Designing an antibody Fv against NusB

A phenylalanine at the end of a helix, just after a pair of lysines, was the landmark of this site on NusB, a transcription antitermination protein from Pseudomonadota. The binder was an antibody Fv with a heavy chain (HC) and a light chain (LC). All structures and binding outcomes here were computed predictions, and none was measured in an experiment.

Target sequence: MAEGQPHKRHWSRRLALQSLYQWQLAGHSADELLEQFSGDENWAKVDQDYFEELLRESINHARELTDILTTYVEGSATRVGPIEKAILLYAIYEMLYKHEIPKEVVISEAVILCKKFGSDGGYKLINAVLDQVPRKPLD

Starting design: VH: EVQLVESGGGLVQPGGSLRLSCAASGFTIIKYDMHWVRQAPGKGLEWVAYINAMLRVSSYADSVKGRFTISADTSKNTAYLQMNSLRAEDTAVYYCARSTEEGLLPIGFAYWGQGTLVTVSS VL: DIQMTQSPSSLSASVGDRVTITCRASQSAYDELAWYQQKPGKAPKLLIYSASTLQSGVPSRFSGSGSGTDFTLTISSLQPEDFATYYCQQDLIHPYTFGQGTKVEIK

Folding the sequences together gives this model.
């Protein structure tokens, strides 16, 4: 997180959520999604390089990230909705590859987005999954 | 032109039920977060619930959780608030509201209905 | 939950005065704050969203500032039609709580 600009990384994660949601449902490419949001009135609020990283890396690692997600929710009666999935994809990427971001920050930012865009109680799934994800890539 | 029209308010006894409707025109409700906000007589605004019909996501204020259910009928372009186990403190004008932008970038409530009064009294 | 506390609860001012209303959040709401105007018997009207962005059609005498926990609505030159109650609202997380309101009365 950049010093003195905690809101810019929140906006990066928020746009990553929106982009990964659209990618899941419509199959838009990372390039299409970056172009779409570069014209958004909120673009100046975004840490734009970080948004690009989250979007591209989440898509590039989507199989790995989805496999991890599936492992931690296997056997659960609760289905993972597209909002929670989009949050978990970028947040698992942060857990595995962004060691400079404290675990507590990764989790708290993901919970904020779930409490903004998700259903009641969805944050419990976010907590449960992210608390168990290791702080290093699976290799 | 965007319009929201609430209906279904009235007088109901404690423990009773009521269903409010929010008929929308000038936009398609499936594209936006739809909210209910209430205001007790002489009091401030209280957010009650929202639904995003496309995502099948909803959330409620603690004061109504378990008693109220928000829903949408996209074929009728109408949102609903089913209110069960009503209490005196649920007495309020209930407003339907829509977010400023569609999708996952909702910002503020730019559009409001004129409200429908619910009175819970013996 | 994020609690929103407005100050003052009411104020009296003359036409032409600069009016400032503050809103404090119990924890950071980042820049996810909206301001509404409500006149008696009417639905609220959105003035400001994202802490400082002026809603379309709102006169430029209204401005918003702040981030984190402290937010301010300013009316640079109060007009007779600005007699109303003003509410802040955080929309960072559910429930999207409102402040208790500030009633602005024209002297």
């Amino acid at each position: 997180m950049a010093e003195g600009q905690p809101h810019k990384r929140h906006w990066s994660r928020r746009l990553a959520l929106q982009s990964l949601y659209q990618w899941q449902l419509a199959g838009h490419s990372a390039d299409e999604l970056l172009e779409q949001f570069s014209g958004d009135e909120n673009w100046a609020k975004v840490d734009q390089d970080y948004f690009e990283e989250l979007l591209r890396e989440s898509i590039n690692h989507a199989r790995e990230l989805t496999d991890i997600l599936t492992t931690y929710v296997e056997g659960s009666a609760t289905r993972v909705g597209p909002i929670e999935k989009a949050i978990l994809l970028y947040a698992i990427y942060e857990m595995l590859y962004k060691h400079e971001i404290p675990k507590e920050v990764v989790i708290s930012e993901a919970v904020i987005l779930c409490k903004k865009f998700g259903s009641d109680g969805g944050y419990k799934l976010i907590n449960a999954v992210l608390d168990q994800v290791p702080r290093k890539p699976l290799d | 032109e965007v319009q929201l029209v609430e209906s279904g308010g009235g007088l109901v006894q404690p423990g009773g039920s009521l269903r409010l409707s929010c008929a929308a025109s000038g936009f398609t409700i499936i594209k936006y977060d739809m909210h209910w906000v209430r205001q007790a007589p002489g009091k401030g605004l209280e957010w009650v619930a929202y639904i995003n019909a496309m995502l099948r996501v909803s959330s409620y204020a603690d004061s109504v959780k378990g008693r109220f259910t928000i829903s949408a009928d996209t074929s009728k372009n109408t949102a609903y608030l089913q209110m069960n186990s009503l209490r005196a403190e649920d007495t309020a004008v209930y407003y339907c509201a829509r977010s400023t932008e569609e999708g996952l970038l909702p910002i503020g409530f730019a559009y409001w209905g004129q409200g429908t009064l619910v009175t819970v009294s013996s | 939950d994020i609690q929103m506390t407005q100050s003052p609860s009411s104020l009296s001012a003359s036409v032409g005065d600069r009016v400032t209303i503050t809103c404090r959040a119990s924890q950071s709401a980042y820049d996810e704050l909206a301001w509404y105007q409500q006149k008696p018997g009417k639905a609220p009207k959105l003035l400001i969203y994202s802490a400082s962005t002026l809603q379309s059609g709102v006169p430029s005498r209204f401005s918003g500032s702040g981030s984190g926990t402290d937010f301010t609505l300013t009316i640079s030159s109060l007009q007779p039609e600005d007699f109303a109650t003003y509410y802040c609202q955080q929309d960072l997380i559910h429930p999207y709580t409102f402040g208790q309101g500030t009633k602005v009365e024209i002297k």

Numbering runs sequentially along each chain, not by an antibody convention. Binder residues carry HC or LC, and residues without a prefix belong to the target.

The landmark, F117, followed K115 and K116 and led into the G118 to D120 loop. In the starting model, HC CDR-H2 lay along that loop, while CDR-H3 reached F117, Y21 and I83. The light chain faced the lysines and the helix bearing H10, W11 and R14. Each design was made from, and compared with, the best one so far, called the working design.

Design 1. The replacements were HC L105V + LC I93W. HC L105, in CDR-H3, had only grazed residues including R14, Q18 and D40, while LC I93, in CDR-L3, had rested against I112 and K115. Given this pair, the variant was expected to fall far short of the working design in binding. The model could not place it reliably, leaving no new contacts to read. Tryptophan may have been too bulky beside K115, but the valine could also have been responsible.

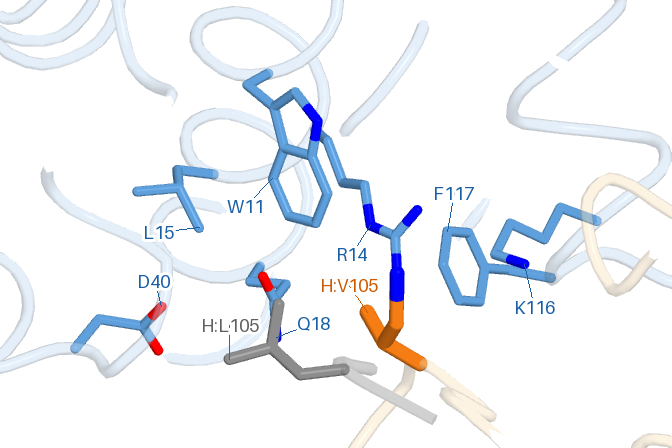
HC L105V is shown near R14, Q18 and D40, with the old side chain in gray, the new one in orange and target residues in blue. Only one of the repeated predictions is pictured each time, with dashes for its possible hydrogen bonds; a bond that most other predictions lack is treated as absent in the text.

Design 2. LC I93L + LC Y96W altered CDR-L3 alone. LC I93 had lain against I112 and K115, and LC Y96 had hydrogen-bonded to the K116 backbone. Predicted affinity stood far below that of the working design, and no dependable pose emerged. Tryptophan is larger than tyrosine and lacks its hydroxyl, so it plausibly disrupted the bond to K116, although the leucine's effect was not separated.

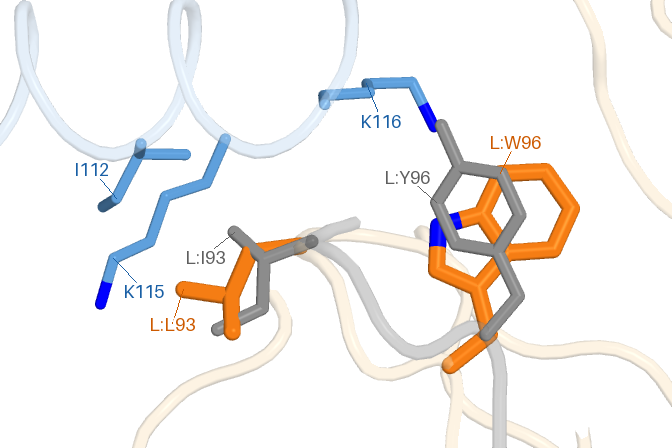
LC I93L + LC Y96W are shown with I112, K115 and K116.

Design 3. HC L104P + HC I107D both fell in CDR-H3. HC L104 had nestled among Q18, Y21, I83 and F117, whereas HC I107 had just brushed N42. The binder was modelled as holding the target more loosely than the working design did. The aspartate formed salt bridges with R14 and K116, but the proline touched Q18 and F37 and had left Y21, I83 and F117. Losing that hydrophobic contact probably cost more than the charge pairing returned.

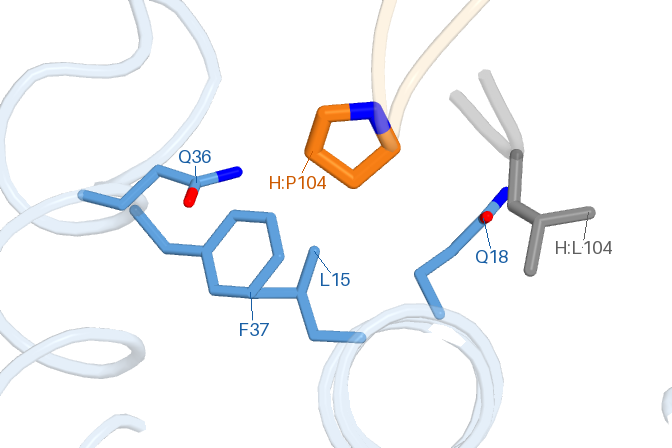
HC L104P is shown near Q18 and F37, with the old binder laid onto the new pose.

Design 4. Next came HC E101A + LC Y30L. HC E101, in CDR-H3, had sat near the like charge of E41. LC Y30, in CDR-L1, had spread across H7, H10, E109 and I112 and hydrogen-bonded to E109. This variant was expected to bind far less well than the working design, and its placement was uncertain. Removing a repulsion should ordinarily help, so suspicion fell on the leucine, which offers neither a broad ring nor a hydroxyl.

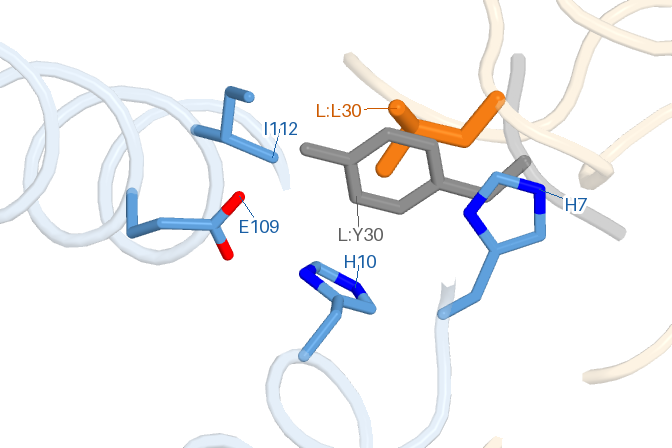
LC Y30L is shown with H7, H10, E109 and I112.

Design 5. HC V57Q + LC H94A changed CDR-H2 and CDR-L3. HC V57 had leaned on G118 and S119, and LC H94 had lain against K115 and hydrogen-bonded to its backbone. Computed affinity dropped far beneath that of the working design, with no trustworthy complex to inspect. Alanine can keep main-chain bonds but cannot supply the histidine's side-chain contacts. Either that loss or a flexible glutamine against the target loop could have mattered.

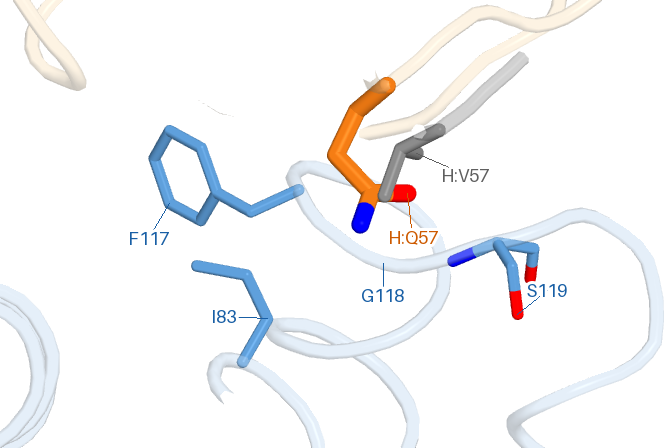
HC V57Q is shown with I83, F117, G118 and S119.

Design 6. LC D91G + LC L92F replaced neighbours in CDR-L3. The LC D91 backbone had hydrogen-bonded to K116, and LC L92 had met I112. The binder was predicted to grip far more loosely than the working design, and the model settled on no clear arrangement. Glycine might have made the loop too flexible, or phenylalanine might have crowded I112.

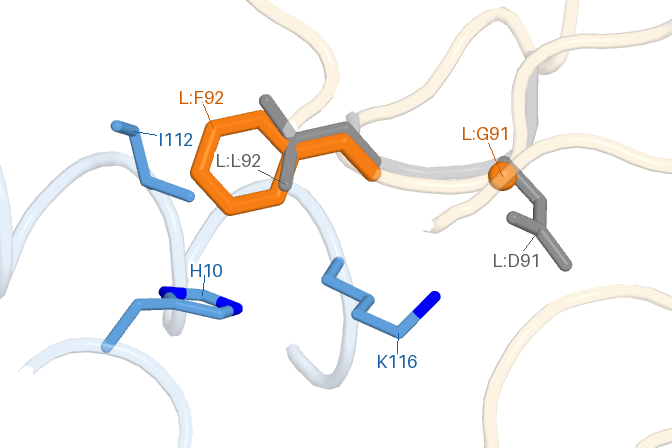
LC D91G + LC L92F are shown with H10, I112 and K116, with the variant laid onto the earlier design's pose.

Design 7. Here the pair was LC E32V + LC L92F. LC E32, in CDR-L1, had formed salt bridges with R14 and K116, beside the contact of LC L92 with I112. Given these replacements, predicted binding fell far short of the working design's, again without a reliable pose. Valine cannot balance positive charge, which offered a likely reason. The phenylalanine, shared with design 6, was also suspect but was never tested alone.

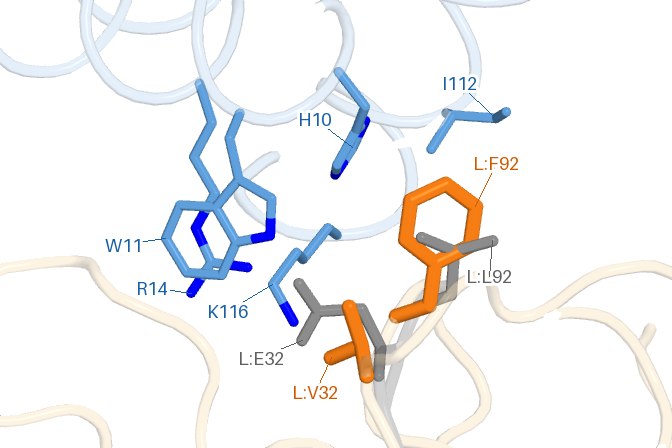
LC E32V + LC L92F are shown with R14, I112 and K116, with the variant superimposed on the earlier design's pose.

Design 8. The replacements were LC D31F + LC L92A. LC D31, in CDR-L1, had hydrogen-bonded to W11 and paired with the charge of K45, and LC L92 had covered I112. Predicted affinity stood below that of the working design. The phenylalanine lay against H7, W11 and K45, while the alanine hardly reached I112. LC E32 gained hydrogen bonds to H10 and W11 but lost its K116 salt bridge, and the bonds from LC S50 to K45 and HC P106 to R14 disappeared. The added nonpolar contact apparently did not repay these losses.

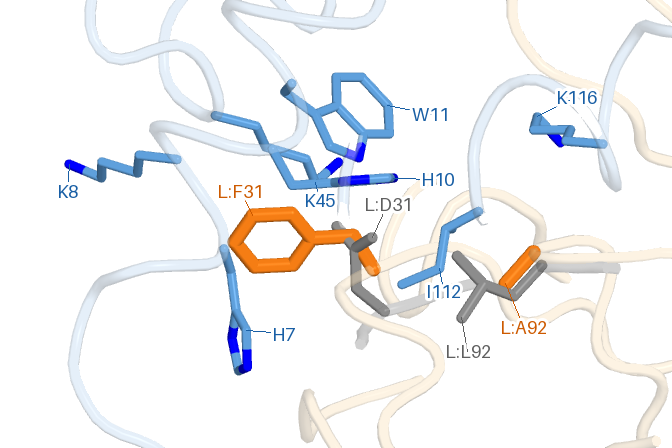
LC D31F + LC L92A are shown with H7, W11, K45, I112 and K116.

Design 9. HC M54K + HC V57Y both lay in CDR-H2. HC M54 had skimmed Y21, and HC V57 had touched G118 and S119. The binder was predicted to hold on more tightly than the working design, and both replacements were carried forward. The tyrosine kept the valine's contacts, extended to I83 and F117, and hydrogen-bonded to E84, although HC S58 lost its bonds to S119 and D120. The lysine still only skimmed Y21. A ring spanning nonpolar surface and ending at a carboxylate was the likelier source of the gain, but it was not isolated.

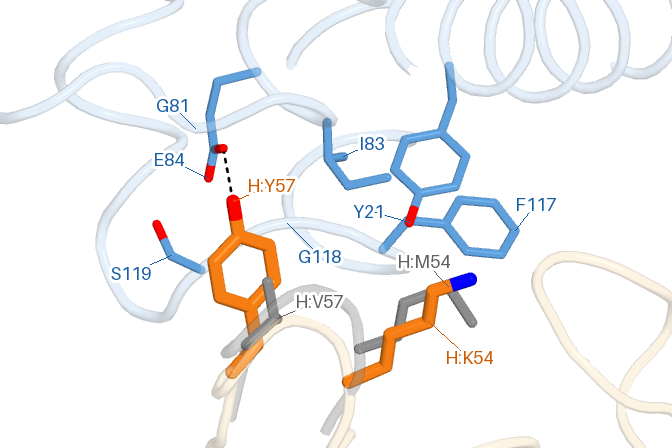
HC M54K + HC V57Y are shown with Y21, I83, E84, F117, G118 and S119.

Design 10. HC Y57T + LC E32S followed. HC Y57 had stretched from the G118 loop to I83 and E84, and LC E32 had bonded to H10 and formed salt bridges with R14 and K116. The variant was expected to fall short of the working design in binding. The threonine touched G118 and hydrogen-bonded to the F117 backbone, while the serine scarcely reached R14. Nearby CDR-H2 residues regained bonds to the target loop, but these seemingly could not replace the ring and the charge.

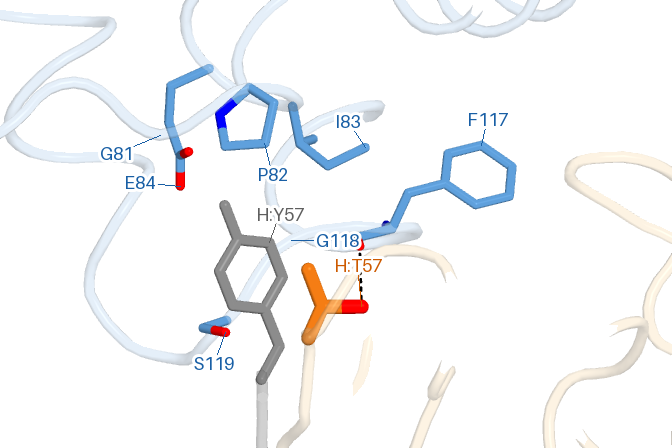
HC Y57T is shown with I83, E84, F117, G118 and S119.

Design 11. LC Y30F + LC Y49L replaced tyrosines in CDR-L1 and the framework. LC Y30 had contacted P6, H7 and H10 and hydrogen-bonded to E109, while LC Y49 had made no lasting target contact. Modelled affinity stood far below that of the working design. The phenylalanine kept only H10, and the leucine remained out of contact. As design 4 had hinted, the hydroxyl may have anchored the ring at E109, though an indirect effect of the framework replacement was also possible.

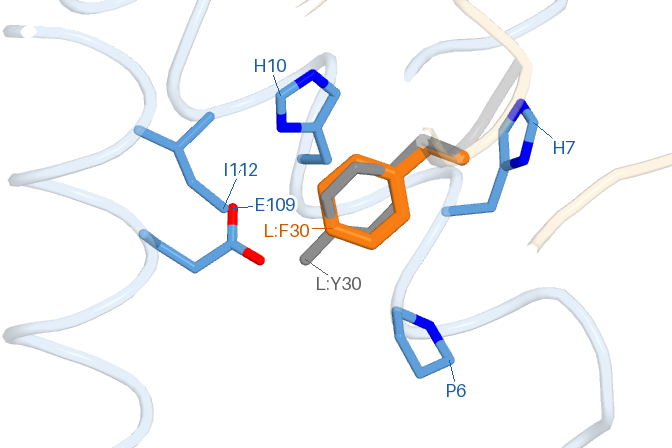
LC Y30F is shown with P6, H7, H10, E109 and I112.

Design 12. The pair was HC Y57F + LC S50D. HC Y57 had hydrogen-bonded to E84 while covering I83 and F117, and LC S50, in CDR-L2, had hydrogen-bonded to K45. The predicted hold was far looser than the working design's, and no credible pose was found. Phenylalanine cannot bond to E84, which again pointed to a tyrosine hydroxyl. The aspartate might have paired with K45, but it also added charge to an already acidic binder surface, so the cause stayed open.

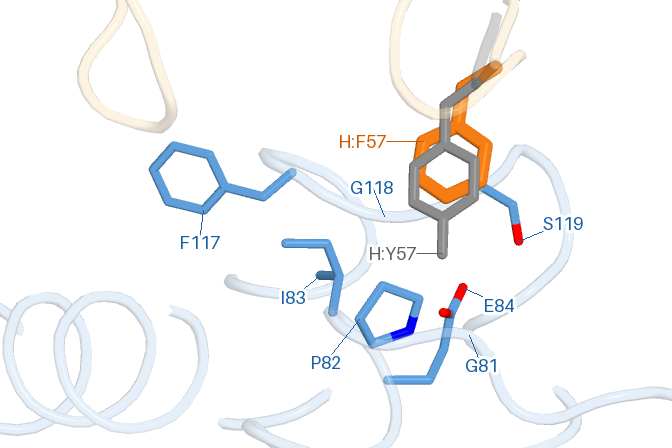
HC Y57F is shown with I83, E84, F117, G118 and S119.

Design 13. HC G103T + LC I93Q changed CDR-H3 and CDR-L3. HC G103 had made no persistent contact, and LC I93 had rested on I112 and K115. Given this pair, the variant was expected to surpass the working design in binding, and it took over that role. The threonine stayed clear of the target, and the glutamine kept K115 but left I112. Elsewhere, LC Y30 gained packing against E109, while HC L55 lost Y21 and HC P106 lost W11. These contacts did not explain the gain, though threonine may have stiffened its loop.

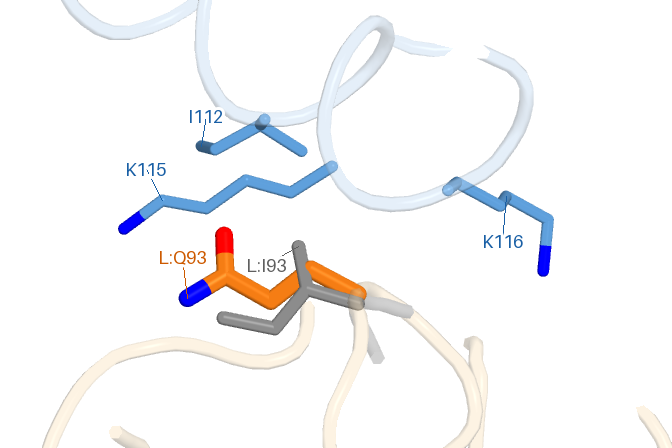
LC I93Q is shown with I112, K115 and K116.

Design 14. The replacements were HC L55Y + LC D91Q. HC L55, in CDR-H2, had sat against P82 and I83, and the LC D91 backbone had bonded to K116. Predicted affinity stood far below that of the working design. The tyrosine touched Y21 and I83, the glutamine kept the backbone bond, and HC Y50 and LC Y96 gained bonds to the target backbone. The contacts left so large a drop unexplained. One possibility, consistent with design 6, was that the aspartate's charge had helped near K116.

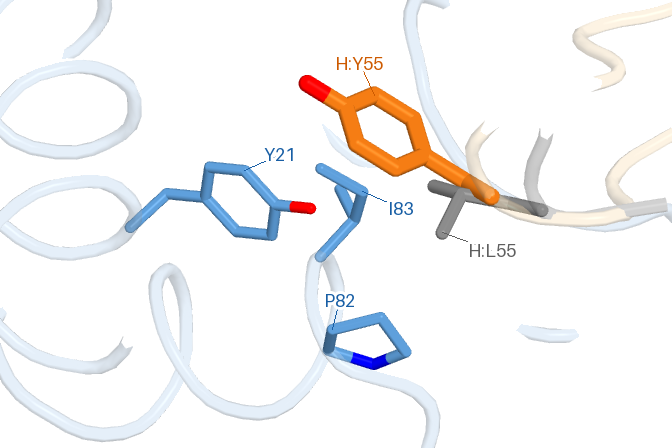
HC L55Y is shown with Y21, P82 and I83.

Design 15. HC L105N + HC I107E put polar side chains into CDR-H3. HC L105 had only lightly touched R14, Q18 and D40, and HC I107 had grazed R14. The binder was predicted to hold the target more tightly than the working design, and both replacements were kept. Both new residues hydrogen-bonded to N42, and the glutamate formed a salt bridge with R14, despite lying near the like charge of E41. Polar groups probably suited this patch better than loosely engaged hydrophobic ones. An acid at HC 107 had also reached R14 in design 3, but this time HC L104 remained.

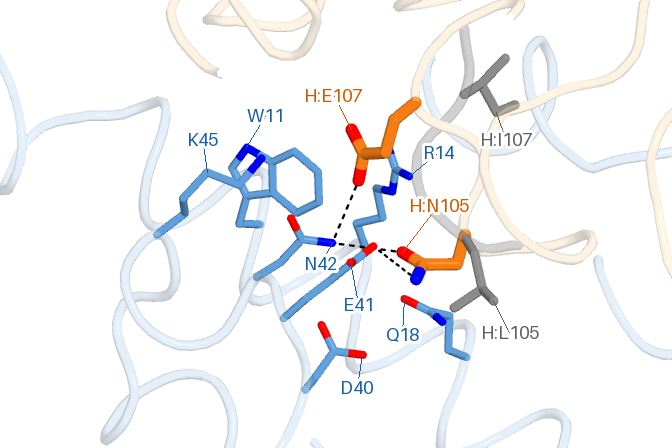
HC L105N + HC I107E are shown with R14, Q18, D40, E41 and N42.

Design 15 was the best overall, with a confidently modelled interface and predicted binding far better than the start's. It carried HC M54K + HC V57Y + HC G103T + HC L105N + HC I107E + LC I93Q.

Final design: VH: EVQLVESGGGLVQPGGSLRLSCAASGFTIIKYDMHWVRQAPGKGLEWVAYINAKLRYSSYADSVKGRFTISADTSKNTAYLQMNSLRAEDTAVYYCARSTEETLNPEGFAYWGQGTLVTVSS VL: DIQMTQSPSSLSASVGDRVTITCRASQSAYDELAWYQQKPGKAPKLLIYSASTLQSGVPSRFSGSGSGTDFTLTISSLQPEDFATYYCQQDLQHPYTFGQGTKVEIK

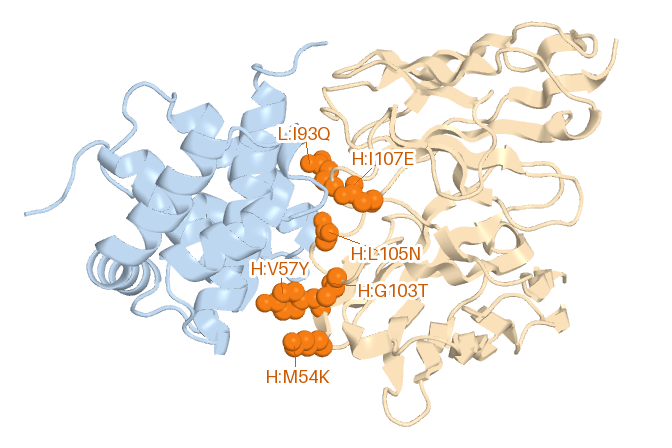
The whole final complex is shown with the target in pale blue, the binder in pale orange and side chains that differ from the start as orange spheres.

What did this target want from a binder? Every replacement came in a pair, so preferences at single positions remained inferences. The predictions favored aliphatic side chains at HC L104 and HC L55, over the hydrophobic surface formed by Y21, I83 and F117, with HC P106 alongside. They favored tyrosines at HC 57 and LC 30, where a ring could lie across the surface and offer its hydroxyl to E84 or E109. They also favored acids at LC 32 and HC 107 facing R14, with LC E32 reaching K116 as well, and a small polar side chain at HC 105 for N42.

Around I112, K115 and K116, the predictions favored keeping LC D91, LC L92, LC H94 and LC Y96, with glutamine at LC 93. Near W11 and K45 they favored the polar LC D31 and LC S50. They argued against stripping the key tyrosine hydroxyls, neutralizing the light-chain acids, adding aromatic bulk to CDR-L3, or giving up the hydrophobic contact at HC L104 for a salt bridge elsewhere.